Tuning a minibinder against a DUF5678 domain-containing protein

A tyrosine on a strand of the target, a DUF5678 domain-containing protein, sits in the middle of this binding site, where arginine and valine side chains from a 65-residue minibinder gather around it. Every structure and binding change described here is computed, reflecting a model's assessment of each interface and no measurement.

The target sequence: MDAVPAVNKERLVAQGEALYQQRLKSQLDPTYHGQIVAIEVESGDYFIGKSVTEAARKAREKYPEKVFYFVKIGFPAVHVRR

The starting binder: HNVRYVMPIRKKGGPPSEDDDKIIKIMIELILEIFKIFPSLKYVRLKLIVKGKTYEVDIYQVDLQ

Predicted structure:
């Protein structure tokens, strides 16, 4: 397998965050507060797990070749401690 | 701790096996522990070769400040 080209991280983050904030947050928070959602940004499909590894496992089962954006449901994307 | 990640995962060499999920789980867990120890890291890549298969997990820690 060739080396993966540089992931367009900024575009994927923008797409995944928009999907989360605009579509998924209202559906998943507070029901799944604190759980992890893995977002496949091209399809808009998503996978919920109680851990990053569980969400990743579900996501890989359906989309083994995709890159995923992971969000902890109900939490902002900022460092909360140092 | 960071609450946003971008995570490419790659496996090559042979067909899917029941061990794939176990190995990938361990790799993800190790990288996430590394981020807990060094929260200023932005990127970790881990590569394992097990029984002729190559597993590569990249995790980008995302900060939307």
């Amino acid at each position: 397998m060739d080396a993966v080209p540089a992931v367009n991280k900024e575009r994927l983050v923008a797409q995944g965050e928009a999907l989360y904030q605009q579509r998924l947050k209202s559906q998943l928070d507070p029901t799944y507060h604190g759980q992890i959602v893995a977002i496949e940004v091209e399809s808009g499909d998503y996978f919920i797990g109680k851990s990053v590894t569980e969400a990743a496992r579900k996501a890989r089962e359906k989309y083994p070749e995709k890159v995923f954006y992971f969000v902890k449901i109900g939490f902002p994307a900022v460092h909360v401690r140092r | 701790h960071n609450v946003r990640y971008v995570m490419p995962i790659r496996k090559k060499g042979g067909p899917p096996s029941e061990d794939d999920d176990k190995i990938i789980k361990i790799m993800i867990e190790l990288i996430l522990e590394i981020f807990k120890i060094f929260p200023s890291l932005k990127y970790v890549r881990l590569k394992l070769i097990v029984k002729g298969k190559t597993y590569e997990v990249d995790i980008y820690q995302v900060d939307l400040q």

That tyrosine is Tyr69. The binder's first strand runs alongside it, pairing backbone to backbone with target Phe70 and Lys72, while the binder's helix lies against target Val52, Thr53, Arg57 and Arg60. Each mutant is built on the best design so far, called the reference, and compared with it.

Should we expect Met7Phe + Lys12Asp to leave binding intact, or change it? The prediction is a change, much for the worse. In the binder's first strand, Met7 rests against target Phe70, while Lys12 has no regular partner on the target. The mutant cannot be placed with confidence, so there are no new contacts to read, and neither swap can be blamed alone.

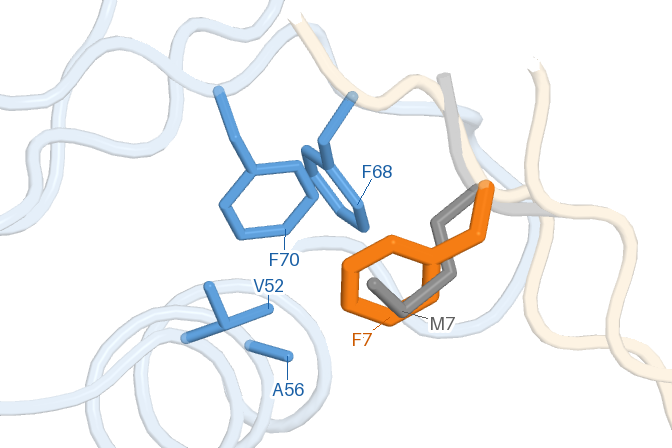
Met7Phe, with the old side chain in gray, the new one in orange, and target Val52, Ala56, Phe68 and Phe70 in blue. In every panel, a dashed line is a polar contact in that particular model; the description keeps to bonds found in a majority of the models.

If we make Asp63Pro, do we lose affinity? Yes, predicted affinity falls. Asp63, in the binder's tail, grazes target Ala77 and His79, and proline keeps only the brush with His79. Proline removes a charge and restricts the backbone, either of which might leave the tail less suited to this target loop.

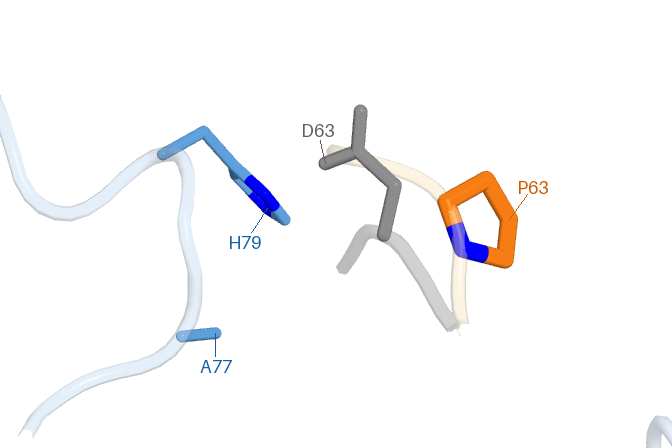
Asp63Pro beside target Ala77 and His79.

How should we characterise binding with Met7Arg? It is predicted to be severely impaired, and no reliable bound arrangement emerges. This lone swap puts a charged group where a flexible, oily side chain lies on target Phe70. The likely lesson is that this patch accommodates methionine far more easily than a charge that prefers water.

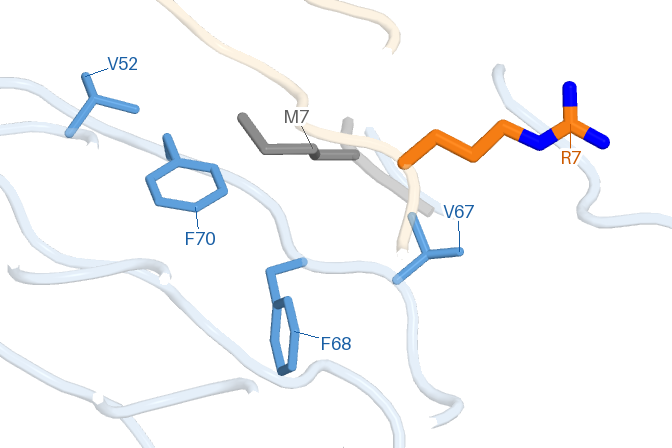
Met7Arg among target Val52, Val67, Phe68 and Phe70.

Is binding worse or better with Val3Phe? Better, by prediction, and this mutant becomes the reference. Position 3, in the binder's opening loop, keeps its backbone hydrogen bond with target Lys72 and its contact with Lys72 and Phe75, and the larger ring also reaches Pro76. Elsewhere, binder Asp63 gains a hydrogen bond to the backbone of target His79, and binder Leu64 meets target Val13. Both the ring and the better-seated tail may contribute.

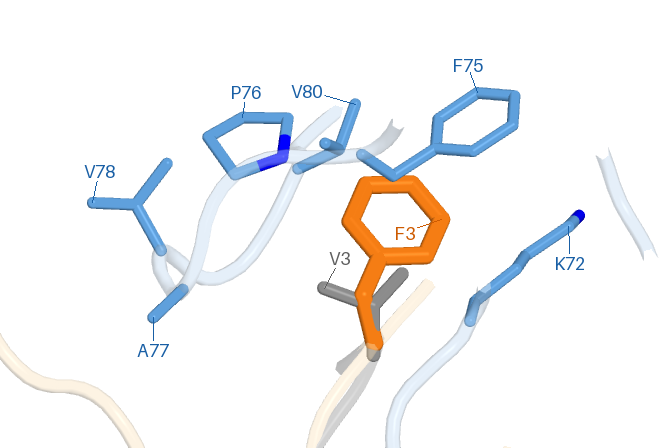
Val3Phe with target Lys72, Phe75, Pro76 and neighbouring loop residues.

Does Ile24Gln + Lys47Arg sacrifice binding strength? Yes, modelled strength drops. On the binder's helix, Ile24 only skims target Arg60, whereas glutamine hydrogen-bonds to it. Position 47, in the second strand, has no lasting target contact either way. However, binder Tyr5 stops packing against target Phe70, and binder Leu64 loses its backbone bond with target Ala77, losses that may outweigh the new bond.

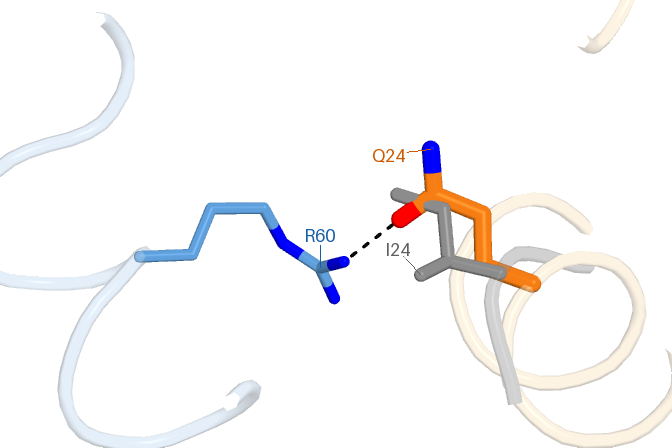
Ile24Gln next to target Arg60.

Should we expect His1Gln + Asp58Arg to leave binding as it is, or shift it? The model shifts it for the better, and both swaps join the reference. At the binder's tip, His1 lightly touches target Val78, His79 and Val80, and glutamine brushes just the latter two. Position 58, in the third strand, makes no consistent target contact before or after. The contacts do not explain this gain.

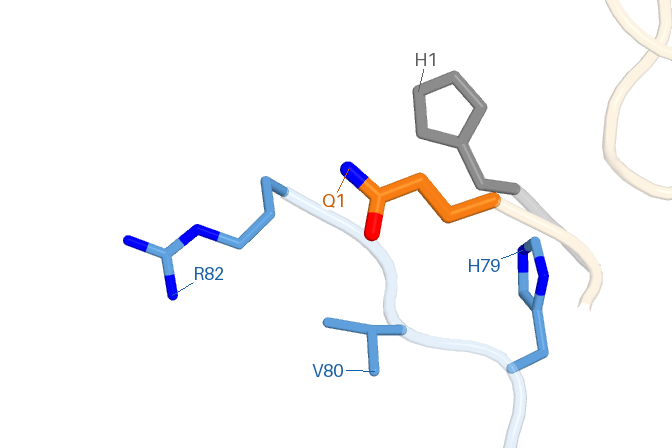
His1Gln near target His79, Val80 and Arg82.

If we make Tyr5Phe + Leu64Arg, do we lose affinity? Yes, it is expected to fall. In the binder's first strand, Phe5 preserves tyrosine's contacts with target Phe70 and adds Val52. In the tail, Leu64 nestles against target Val13, Glu17 and Ala77 and shares a backbone bond with Ala77, but arginine merely grazes Val78. Binder Asp63 also lets go of target His79. A loosened tail is a plausible cause, though the swaps are not tested separately.

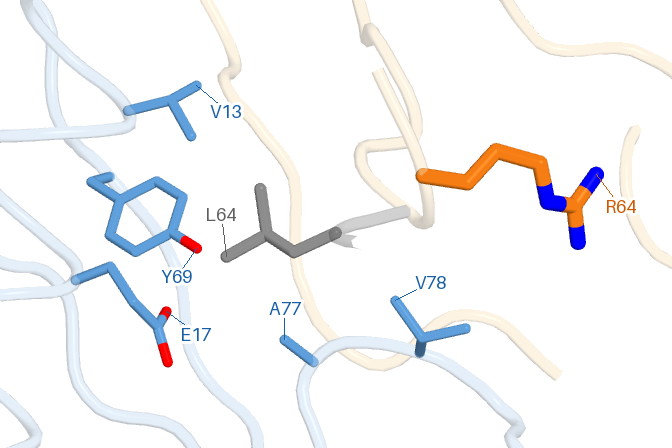
Leu64Arg with target Val13, Glu17, Tyr69, Ala77 and Val78.

What is the binding outcome of Val6Trp + Tyr60Lys? Predicted binding is badly impaired. Val6, in the binder's first strand, fits against target Leu12 and Tyr69, while tryptophan lies against Lys9 and Val67 instead, perhaps too bulky for the original spot. In the third strand, Tyr60 leans on target Lys9, and lysine there brings like charges together. Either swap could hurt.

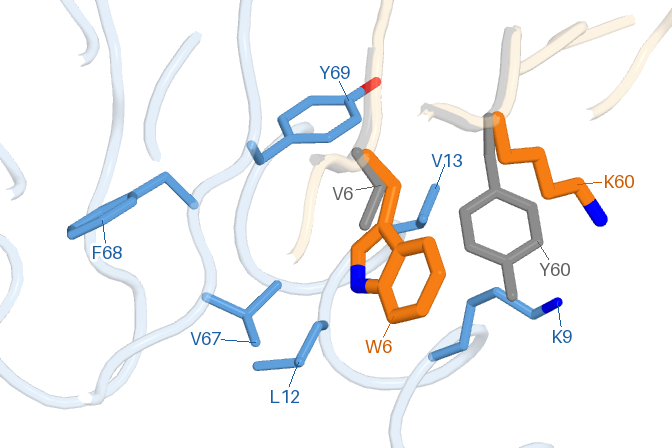
Val6Trp and Tyr60Lys amid target residues including Lys9, Leu12, Val67 and Tyr69.

Is binding worse or better with Ile28Asp + Tyr60Gln? Far worse, according to the model, which finds no trustworthy placement. In the reference, the binder's helical Ile28 sits against target Thr53, and its Tyr60 against target Lys9. Burying aspartate's charge would probably be costly, but losing the aromatic ring may matter too.

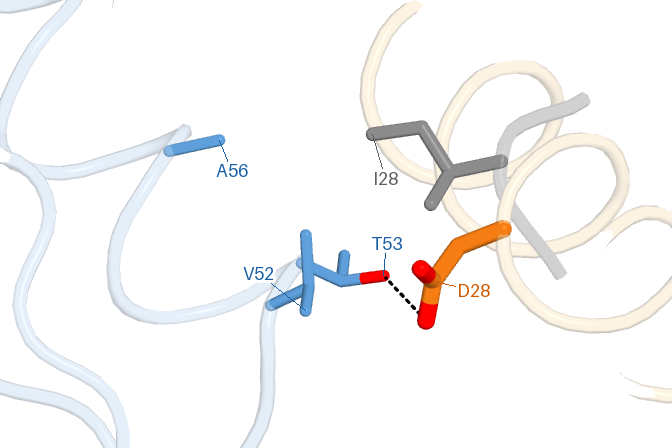
Ile28Asp facing target Val52, Thr53 and Ala56.

Does Lys12Met + Ile24Glu give up binding strength? Yes, computed strength declines. Binder position 12 still has no settled target contact, while Glu24 turns a glancing touch on target Arg60 into a salt bridge. The first strand's contacts rearrange as well: binder Ile9 trades target Arg60 for Glu65, and binder Pro8 leaves target Val67. As with glutamine at position 24, an attractive polar bond comes in a poorer design.

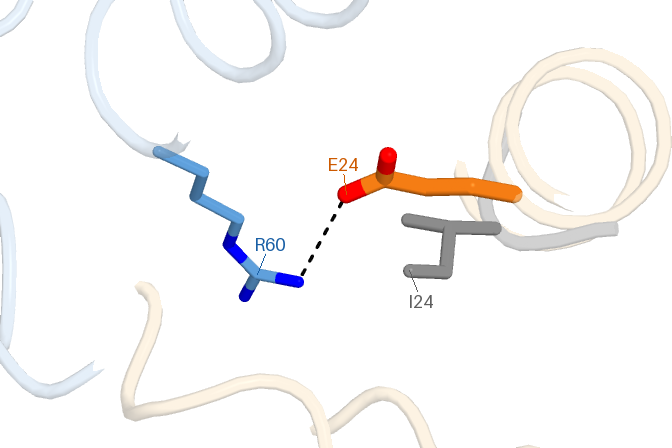
Ile24Glu next to target Arg60.

Should we expect Pro15Asp to leave binding intact, or change it? It changes predicted binding for the worse. This binder loop position has no steady hold on the target with either residue, so the contacts offer no explanation. Proline's rigidity may help the binder keep its own shape.

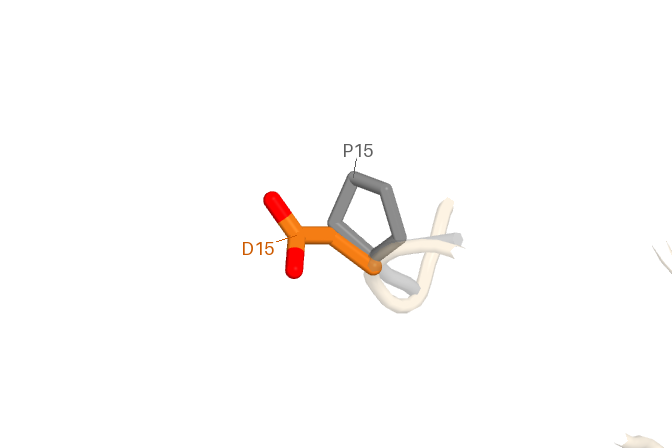
Pro15Asp, with no target residue near enough to draw.

If we make Phe3Pro + Arg10Lys, does affinity suffer? Yes, modelled affinity falls. Binder Pro3 retains the backbone bond with target Lys72, but packs against Ala77 and Val78 in place of Lys72, Phe75 and Pro76. In the first strand, Lys10 loses arginine's faint touch on target Val4. The tail contacts that arrived with Phe3 also vanish, which suggests a role for position 3 without proving it.

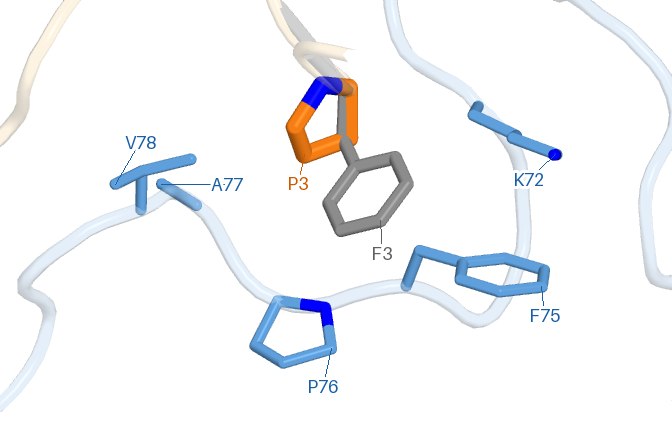
Phe3Pro with target Lys72, Phe75, Pro76, Ala77 and Val78.

How does binding fare with Met7Phe + Asp21Glu? It is heavily impaired in the prediction. Binder Met7 touches target Val52 and Phe70, whereas phenylalanine meets target Val7 and Val67. On the binder's helix, Glu21 keeps aspartate's salt bridge to target Arg60 but not its contact with Arg57. Backbone bonds to target Lys72 and Ala77 disappear, suggesting a shifted binder. Both mutants carrying Phe7 do very poorly, which casts suspicion on the rigid ring, though neither isolates it.

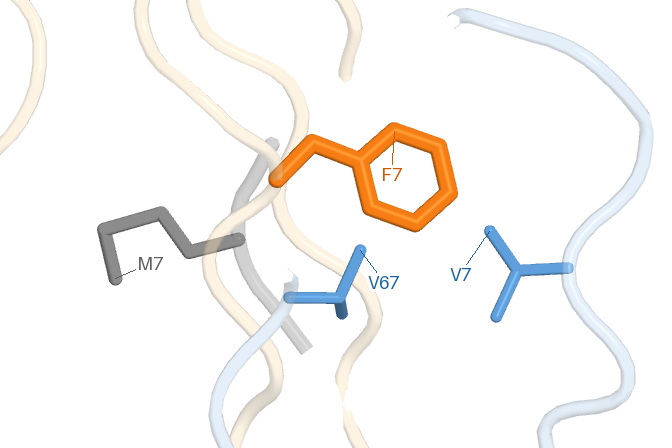
Met7Phe near target Val7 and Val67, with the old binder laid onto the new pose.

Is binding worse or better with Pro8Gln + Phe38Asn? It is predicted to be better, and the pair is carried into the reference. Binder Gln8 keeps proline's contact with target Val67 and adds a hydrogen bond to the backbone of Glu65. Next door, binder Met7 gains a backbone bond with target Phe68, though it leaves Val52. Proline suits strands poorly, so replacing it may improve the pairing. Binder loop position 38 makes no regular target contact either way, but could contribute indirectly.

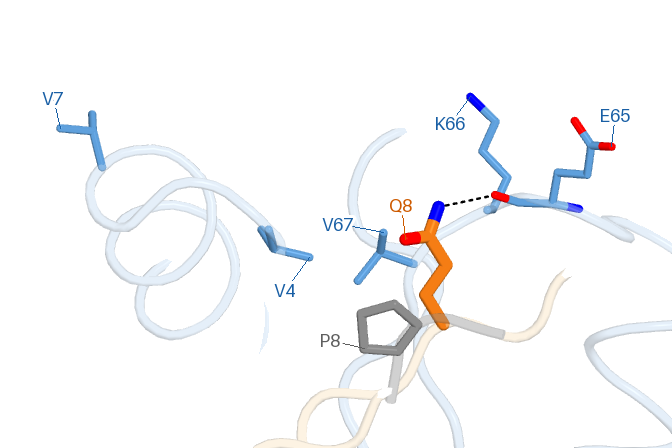
Pro8Gln with target Val4, Val7, Glu65, Lys66 and Val67.

Does Phe3Val + Ile37Lys sacrifice binding strength? No, predicted strength is roughly preserved, and the reference stays as it is. Binder Val3 holds on to target Lys72 and Phe75, trading Pro76 and Val80 for Ala77. Position 37, on the binder's helix, engages the target with neither residue. Given the earlier gain from Phe3, either the ring matters less in this background or Lys37 offsets its loss.

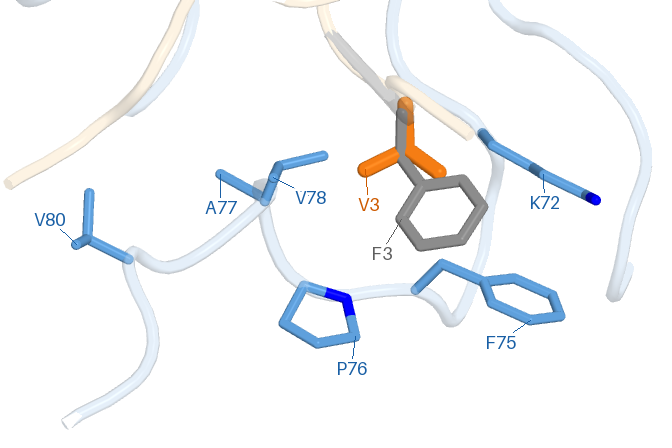
Phe3Val with target Lys72, Phe75, Pro76, Ala77, Val78 and Val80.

Should we expect Val62Ser to leave binding intact, or alter it? The computed change is for the worse. Val62, in the binder's tail, rests on target Val13, while serine only skims Val13 and Tyr69. Binder Gln1 and Phe3 also lose hold of target Val80. A small polar side chain seems a poor substitute on this oily surface.

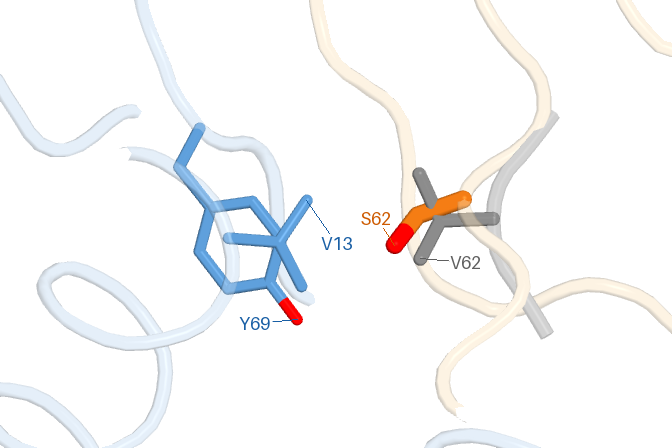
Val62Ser beside target Val13 and Tyr69.

If we make Arg4Met, do we lose affinity? Yes, predicted affinity falls sharply. From the binder's first strand, Arg4 forms a salt bridge with target Glu17, hydrogen-bonds to the backbone of Phe75, and lies along Tyr69, Val71 and Ala77. Methionine keeps only the packing on Tyr69 and Val71. Arginine's charged tip appears to tie the target's helix and loop to the binder in a way that a nonpolar chain cannot.

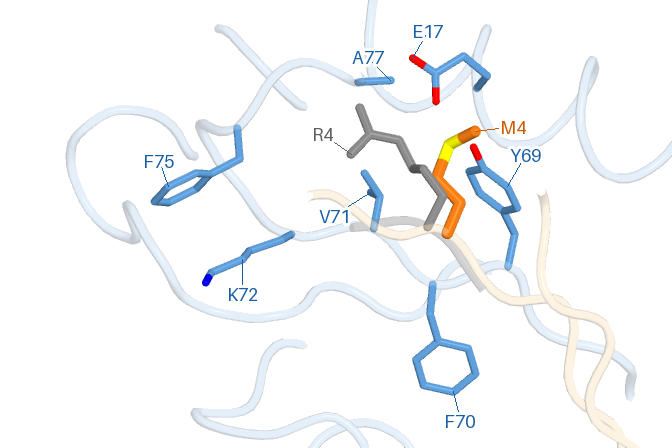
Arg4Met among target residues including Glu17, Tyr69, Val71, Phe75 and Ala77.

The best design overall carries His1Gln + Val3Phe + Pro8Gln + Phe38Asn + Asp58Arg. It is predicted to bind far better than the start, with a confidently modelled interface.

Its sequence: QNFRYVMQIRKKGGPPSEDDDKIIKIMIELILEIFKINPSLKYVRLKLIVKGKTYEVRIYQVDLQ

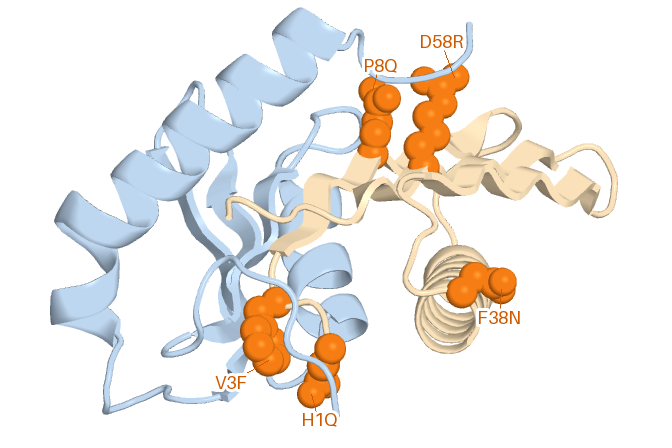
The whole final complex, with the target in pale blue, the binder in pale orange, and side chains that differ from the start as orange spheres.

What does this target want from a binder? The predictions favor a strand that pairs with the backbone of target Phe68, Phe70 and Lys72. Along that binder strand, the clearest preferences are arginine at position 4, reaching target Glu17, and flexible, nonpolar methionine at 7, lying on target Phe70. Paired swaps also point to compact valine at binder position 6 and glutamine over proline at 8. Phenylalanine at 3 can help, although valine does about as well in one later mutant.

Around the strand, the favored design has hydrophobic Val62 and Leu64 against target Val13, Tyr60 against target Lys9, Ile28 against target Thr53, and acidic Asp21 bridging to target Arg60. Of these, only Val62 is tested alone. The predictions argue against removing the charge at binder position 4, placing arginine at 7 or serine at 62, introducing proline at 63, or trading it for aspartate at 15. More tentatively, they discourage bulky rings at 6 and 7, charges at 28, 60 and 64, and polar replacements for Ile24, even ones that add a bond to the target.